The surface that the binder covered on the BRCT domain of Rev1, a DNA repair protein from Schizosaccharomyces pombe, consisted mostly of loops, with contributions from helices and a strand. It presented aromatic rings among polar and charged side chains. The minibinder, 64 residues long, lay across it as two helices joined by a loop.

Target sequence: SKSDLFHGLAIAINGYTKPSYTELRQMIVSNGGTFIQYVDGKTSISYLVCSFLTPSKARQWKHQKVVKPEWIVDCIKQKKILPWINYRT

Starting binder sequence: NRRAELLREERHYTAEQNRTMREDREHVEAQGPGAESRADFERWLRELRAEIAEFMAEMRELAQ

Predicted structure:
């Protein structure tokens, strides 16, 4: 990997995103994160990247830290983990 | 048994992905038509379908 910025973080992606799913996955892994492909009810994750929440998605992930894709991009640009609450979806 | 559990997981995974594709399409369409946005969404659909196919193939191998 190019850095360990996301070391120890398990990150999933749901839905349509810009940057694309493939780009975001590569950004996460290249910076030391663990990418989670499938989140079931037993899967523990650090953050869920999602551009928008429908009512069903909001109910499904009410206990998760759901962030906009911009959080990943901006963390990499600034080389630090930015407060997720400012990117909350 | 393990095969039955994997088939249930496959159905659940597929249902979740189908829901995501449908709901996200509705959301993007509600934001109004844009040729670039529509093309980018169609690319996302192709990528997601490829990921689903790879995941299902992997699950079927594990069920062997």
């Amino acid at each position: 990997s190019k850095s360990d910025l996301f070391h120890g973080l398990a990150i999933a992606i749901n839905g349509y995103t810009k940057p694309s799913y493939t780009e975001l996955r590569q950004m996460i892994v290249s910076n030391g994160g663990t990418f989670i492909q499938y989140v079931d009810g037993k899967t523990s994750i650090s953050y869920l990247v999602c551009s928008f929440l429908t009512p069903s998605k909001a109910r499904q992930w009410k206990h998760q830290k759901v962030v906009k894709p911009e959080w990943i991009v901006d963390c990499i640009k600034q080389k630090k983990i930015l407060p997720w609450i400012n990117y909350r979806t | 048994n393990r095969r039955a559990e994997l088939l249930r997981e496959e159905r659940h995974y597929t249902a979740e992905q189908n829901r995501t594709m449908r709901e996200d399409r509705e959301h993007v369409e509600a934001q109004g038509p844009g040729a670039e946005s529509r093309a980018d969404f169609e690319r996302w659909l192709r990528e997601l379908r490829a990921e689903i196919a790879e995941f299902m193939a992997e699950m079927r191998e594990l069920a062997q």

All structures, and all gains or losses in binding, were computed rather than measured. Each mutant was made from and compared with the baseline, meaning the best design up to that point.

The first mutant carried E51I in helix 2, where the binder's Glu51 lay against target Tyr21 and formed a salt bridge with target Arg25. Following this substitution, predicted binding was enhanced, and the mutant became the baseline. Ile51 gave up the salt bridge but still met Tyr21, while binder Glu47 gained contacts with that ring and the backbone of target Thr22. A nonpolar side chain probably suited the aromatic neighbor, although the adjustments nearby may also have contributed.

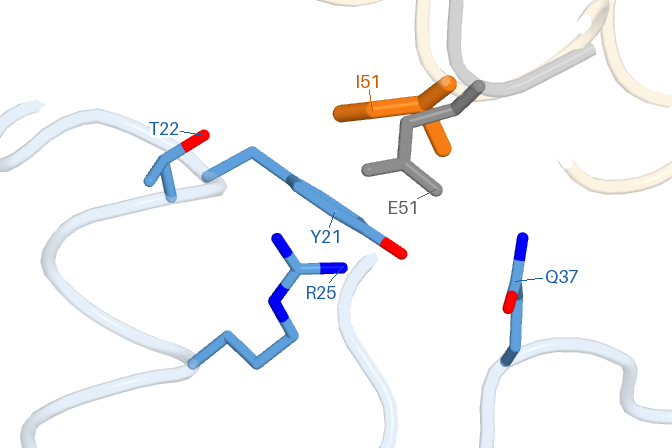
E51I, with the old side chain in gray, the new one in orange, and target Tyr21, Thr22, Arg25 and Gln37 in blue. In every panel, a dashed line is a polar contact in that particular model; the text goes by what most predictions agree on, which may be fewer bonds.

In helix 1, V28R replaced a valine that rested on target Phe52. Given this substitution, predicted binding dropped sharply, and Val28 was kept. The mutant could not be placed reliably on the target, so its contacts were unknown. A long, charged side chain was plausibly a poor fit where a compact hydrocarbon had met the ring.

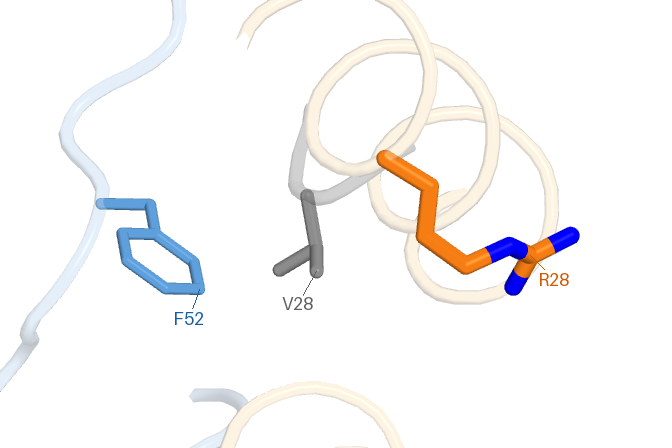
V28R laid onto the baseline pose, with target Phe52.

The substitution E9K reversed a charge in helix 1, where binder Glu9 sat close to target Asp40. This variant showed much better predicted binding and became the baseline. Lys9 lay against target Tyr38, binder His12 gained contact with target Asp40, and binder Tyr13 now touched and hydrogen-bonded to target Gln37. Relief of the repulsion between two carboxylates, together with the new packing, probably let this end of the helix settle onto the target.

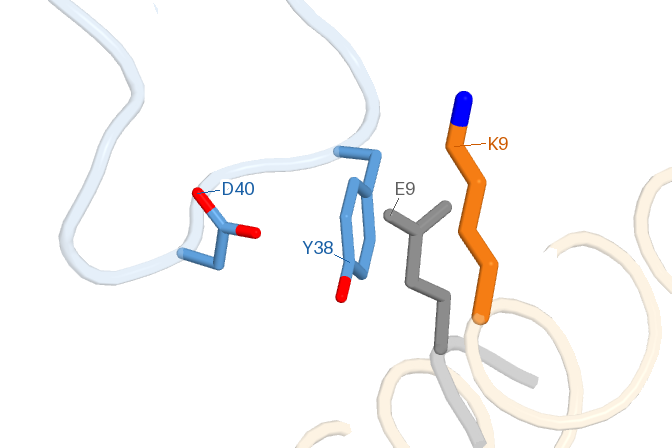
E9K with target Tyr38 and Asp40.

The next mutant combined H12I and R19T in helix 1. Binder His12 had hydrogen-bonded to target Tyr38 and touched both it and target Asp40, while binder Arg19 had bonded to target Ser56 and Gln60. Applied together, the substitutions were predicted to be highly detrimental, and neither was kept. Ile12 only grazed Tyr38, Thr19 made no lasting contact, and binder Glu16 lost its bond to Gln60. The missing polar contacts offered a likely explanation, but the cost could not be divided between the two positions.

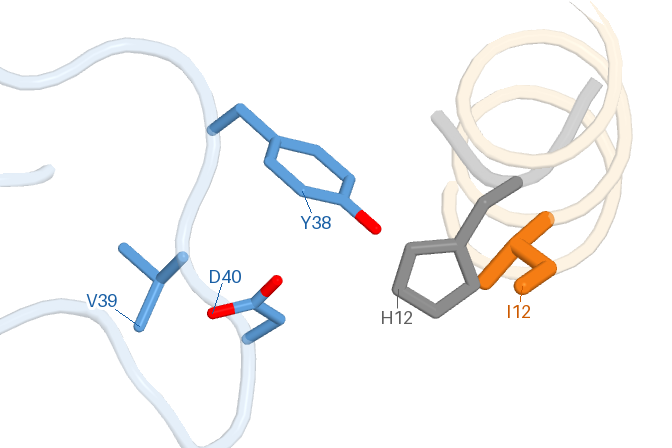
H12I with target Tyr38, Val39 and Asp40.

D24S shortened a helix 1 residue that hydrogen-bonded to the backbone of target Tyr16, touched target Phe52 and formed a salt bridge with target Lys57. The binder with this substitution was predicted to fall far short of the baseline and was set aside. No dependable bound arrangement emerged. Serine lacks both the charge and the reach of aspartate, so it presumably could not link the backbone to the lysine.

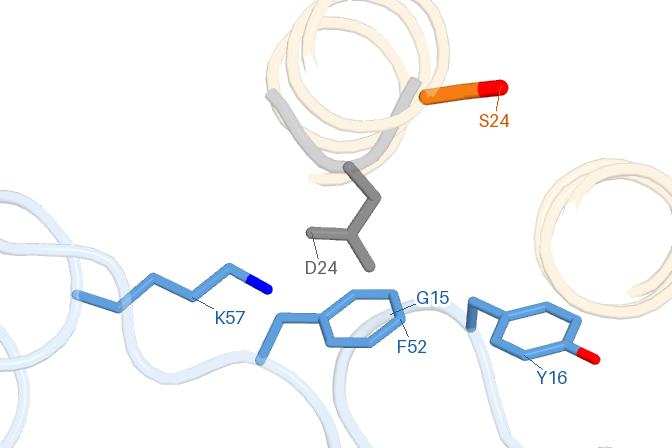
D24S laid onto the baseline pose, with target Gly15, Tyr16, Phe52 and Lys57.

E16Q exchanged an acid for its amide in helix 1, where binder Glu16 hydrogen-bonded to target Gln60. Following the exchange, predicted binding was essentially unaltered, and the baseline retained glutamate. Gln16 bonded instead to the backbone of target Val39. One hydrogen bond apparently made up for the other, suggesting that the negative charge was dispensable here.

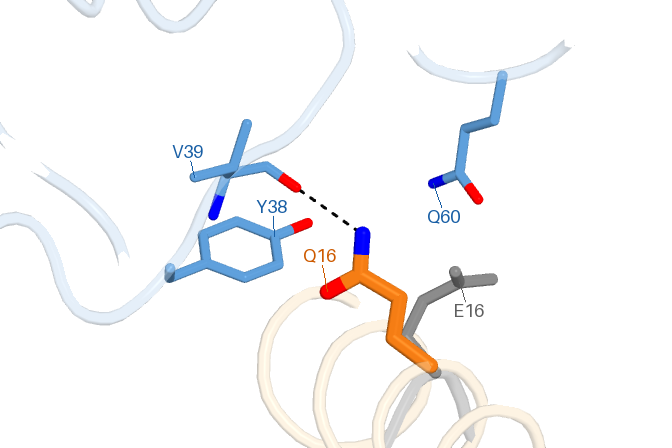
E16Q with target Tyr38, Val39 and Gln60.

Farther along helix 1, E23N replaced a glutamate that only brushed target Thr54, Ser56 and Lys57. Given this substitution, computed binding fell steeply, and Glu23 stayed. Asn23 found no stable partner, and the binder shifted, losing the contacts from its His12, Glu16 and Thr20 to target Asp40, Gln60 and Asn14, respectively. The length or charge of glutamate may have helped position the helix more than its light contacts implied.

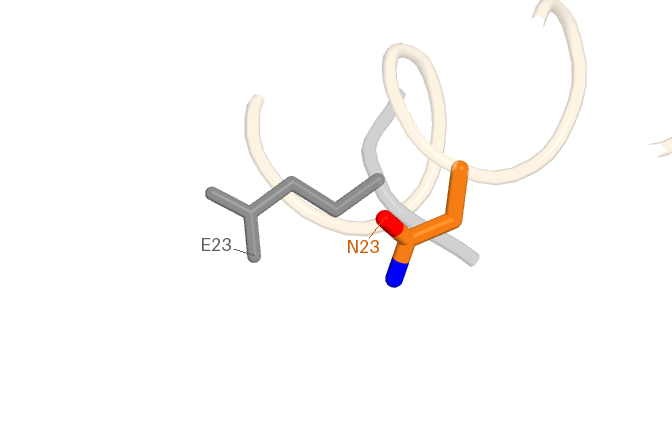
E23N, with the baseline binder laid onto the mutant's pose.

Y13F and E29L were introduced together in helix 1. Binder Tyr13 lay against target Gln37 and Tyr38 and hydrogen-bonded to the former, whereas binder Glu29 had no regular contact with the target. The variant showed poorer predicted binding and was not retained. Phe13 preserved the packing but lost the hydrogen bond, and Leu29 remained unengaged. Removal of the hydroxyl was a plausible cause, though an indirect effect of Leu29 could not be excluded.

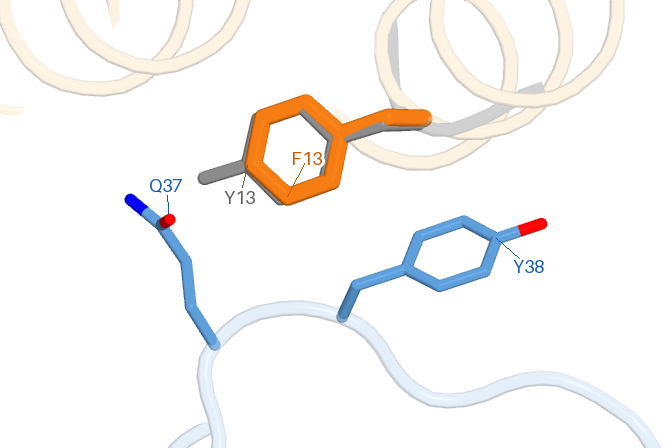
Y13F with target Gln37 and Tyr38.

In helix 2, E47H was paired with F55V. Binder Glu47 had touched target Tyr21 and hydrogen-bonded to the backbone and side chain of target Thr22, while binder Phe55 had covered target Gln37 and Tyr38. This pair was predicted to be severely detrimental, leaving the baseline in place. The modelled complex was too uncertain to reveal new contacts. Either losing the carboxylate or shrinking the aromatic side chain could have been responsible, as could both.

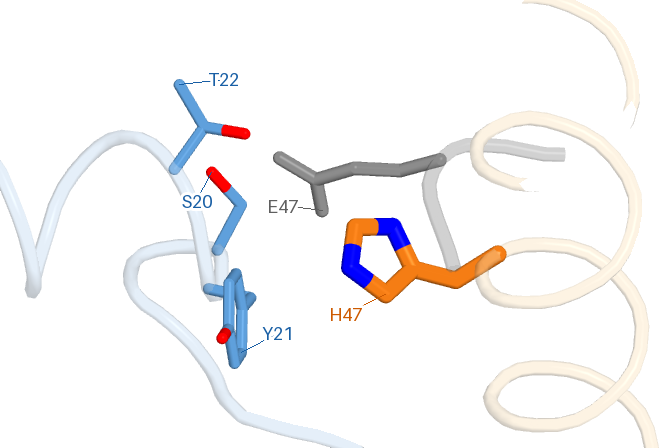
E47H with target Ser20, Tyr21 and Thr22.

K9I returned to binder position 9, where lysine lay along target Tyr38. The binder with isoleucine was predicted to underperform the baseline by a wide margin, so Lys9 remained. Its placement on the target was unresolved. Since isoleucine also avoids repelling target Asp40, the result suggested that lysine supplied something of its own, perhaps its positive charge or its long, flexible chain.

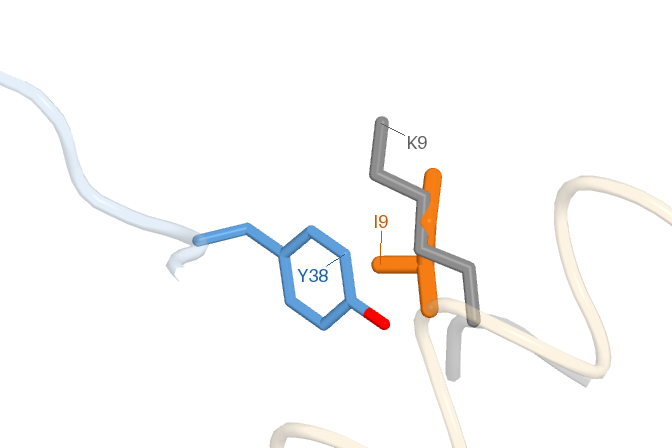
K9I laid onto the baseline pose, with target Tyr38.

Another helix 1 mutant joined R19Q with E23T. Binder Arg19 had hydrogen-bonded to target Ser56 and Gln60, and binder Glu23 had skimmed target Thr54, Ser56 and Lys57. Following these substitutions, predicted binding was reduced, and both were dropped. Gln19 held no persistent contact, Thr23 grazed Thr54 and Lys57, and binder Thr20 lost its bond to target Asn14. New contacts with target Tyr16 evidently did not compensate. As before, shorter, neutral residues seemed ill suited to this polar patch, although their separate effects were not resolved.

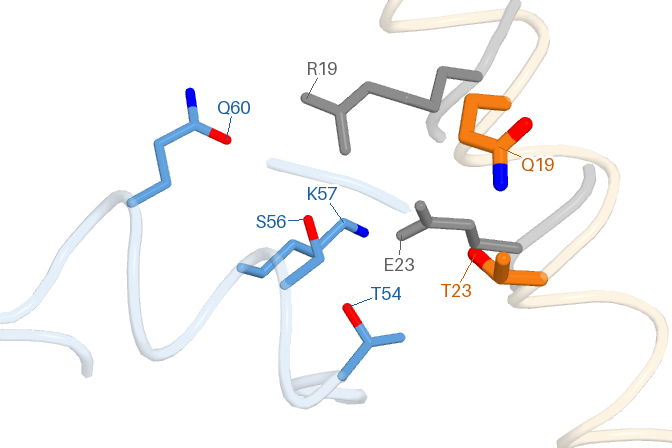
E23T and R19Q with target Thr54, Ser56, Lys57 and Gln60.

F41D placed an acid in helix 2, where binder Phe41 had leaned on target Tyr16. Given this substitution, expected binding dropped greatly, and phenylalanine was kept. No trustworthy pose was obtained. Aspartate probably removed useful aromatic packing while placing a strongly hydrated charge beside the ring.

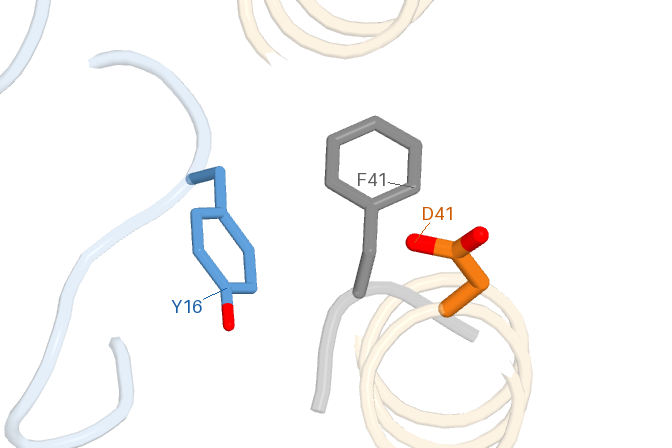
F41D with target Tyr16.

E36V, in the binder's loop, was combined with M56N in helix 2. Neither original residue made sustained contact with the target. The variant showed better predicted binding, and both substitutions entered the baseline. Val36 now met target Tyr16, and binder Asp40 traded a salt bridge with target Lys18 for a hydrogen bond to that tyrosine. Asn56 remained out of contact. Fuller enclosure of Tyr16 was a reasonable explanation, but neither substitution was tested alone.

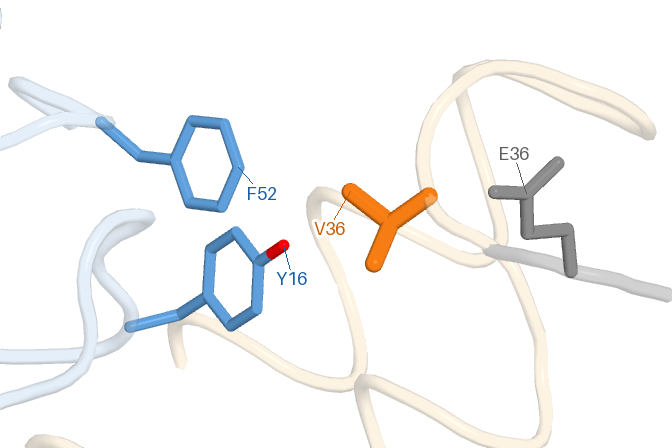
E36V with target Tyr16 and Phe52, the preceding baseline laid onto the mutant's pose.

V36L then enlarged the loop valine that touched target Tyr16. Applied to this binder, it was predicted to be detrimental, and Val36 was retained. Leu36 still reached the tyrosine, but binder Phe41 no longer did, and binder Trp44 lost its hydrogen bond to the backbone of target Gly15. The extra bulk may have displaced the other side chains gathered around the ring.

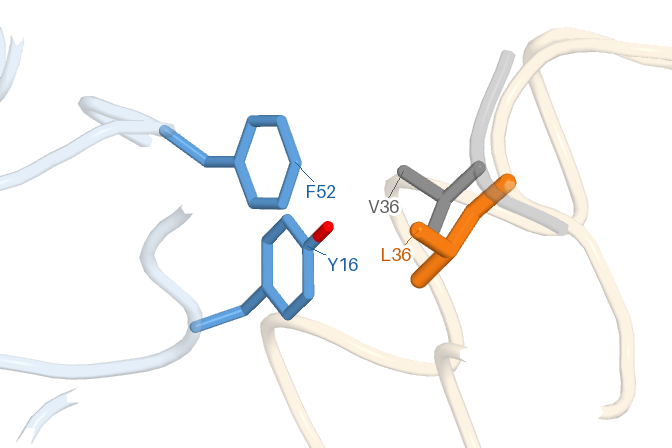
V36L with target Tyr16 and Phe52.

D24T revisited the helix 1 aspartate that engaged the target's Tyr16 backbone, Phe52 and Lys57. The binder with threonine underperformed the baseline in predicted binding and was not carried forward. Thr24 kept the contact with Phe52 but lost both the hydrogen bond and the salt bridge, while binder Thr20 switched from target Asn14 to Lys57. As with serine, a hydroxyl seemed unable to do the work of a carboxylate.

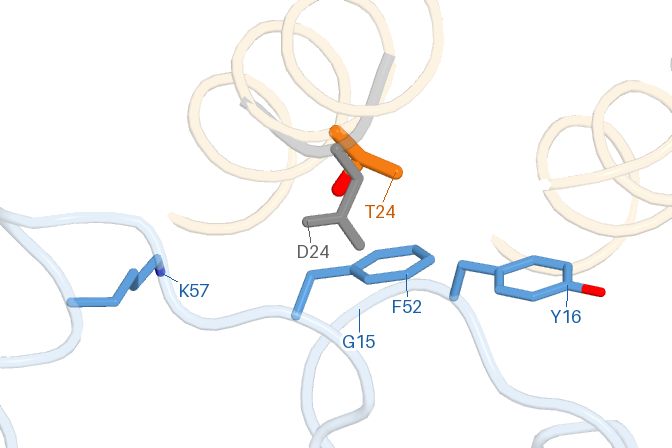
D24T with target Gly15, Tyr16, Phe52 and Lys57.

D24P replaced the same aspartate, this time alongside R43V in helix 2, where arginine lightly touched target Tyr16, Thr17 and Ser20. Following these substitutions, predicted binding was greatly reduced, and the baseline stood. The mutant had no well-defined position on the target. Proline cannot supply the polar interactions of aspartate and tends to disrupt helices, although Val43 may have shared responsibility.

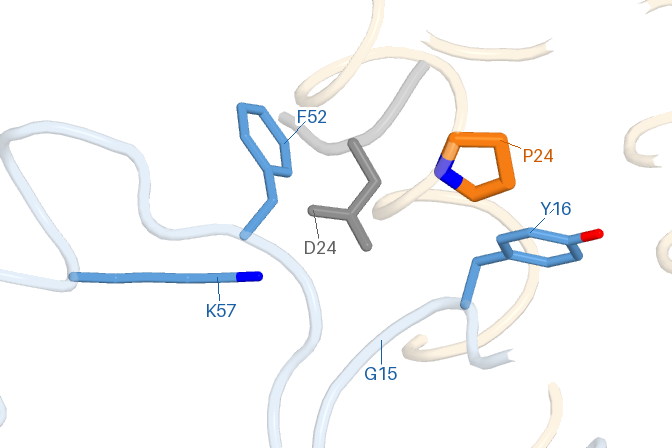
D24P with target Gly15, Tyr16, Phe52 and Lys57.

Y13N removed the helix 1 ring that lay against target Gln37 and Tyr38, along with the hydroxyl that bonded to Gln37. Given this substitution, predicted binding fell markedly, and Tyr13 was kept. Asn13 touched only Tyr38, and binder Phe41 lost contact with target Tyr16, though binder Glu54 gained a salt bridge with target Arg25. A small amide probably could not span both target residues as tyrosine had.

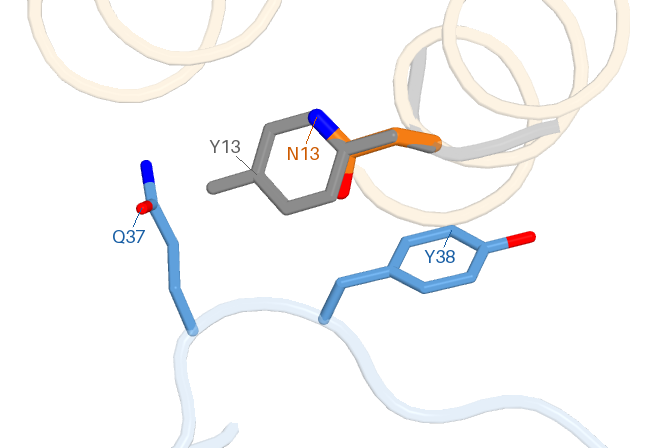
Y13N with target Gln37 and Tyr38.

The best design overall carried E9K, E36V, E51I and M56N. Its predicted binding was far better than that of the starting binder, and its interface was modelled with confidence.

Final binder sequence: NRRAELLRKERHYTAEQNRTMREDREHVEAQGPGAVSRADFERWLRELRAIIAEFNAEMRELAQ

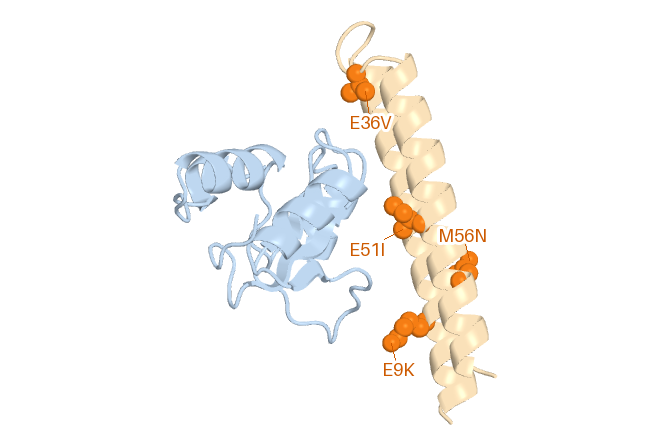
The whole final complex, with the target in pale blue, the binder in pale orange, and side chains that differ from the start as orange spheres.

Taken together, the predictions favored well-fitted nonpolar side chains against the target's aromatic rings. Around target Tyr16, these were binder Phe41, Trp44 and a compact Val36, with Trp44 supported by its contacts alone because it was never varied. Binder Val28 suited target Phe52, and binder Ile51 suited target Tyr21. At target Gln37 and Tyr38, the preferred design placed the aromatic Tyr13 and Phe55, with its Lys9 and His12 adjoining Tyr38 near the acidic target Asp40.

The favored polar positions on the binder were Asp24, linking the target's Tyr16 backbone to Lys57, and the long, charged Glu23 near target Thr54 and Ser56. Binder Arg19 and Glu47 added hydrogen bonds, although they, like His12 and Phe55, were changed only in double mutants. Binder position 16 accepted either glutamate or glutamine. The predictions argued against glutamate or isoleucine at binder position 9, charged replacements at 28 or 41, extra bulk at 36, loss of the ring at 13, and neutral replacements for the carboxylates at 23 and 24.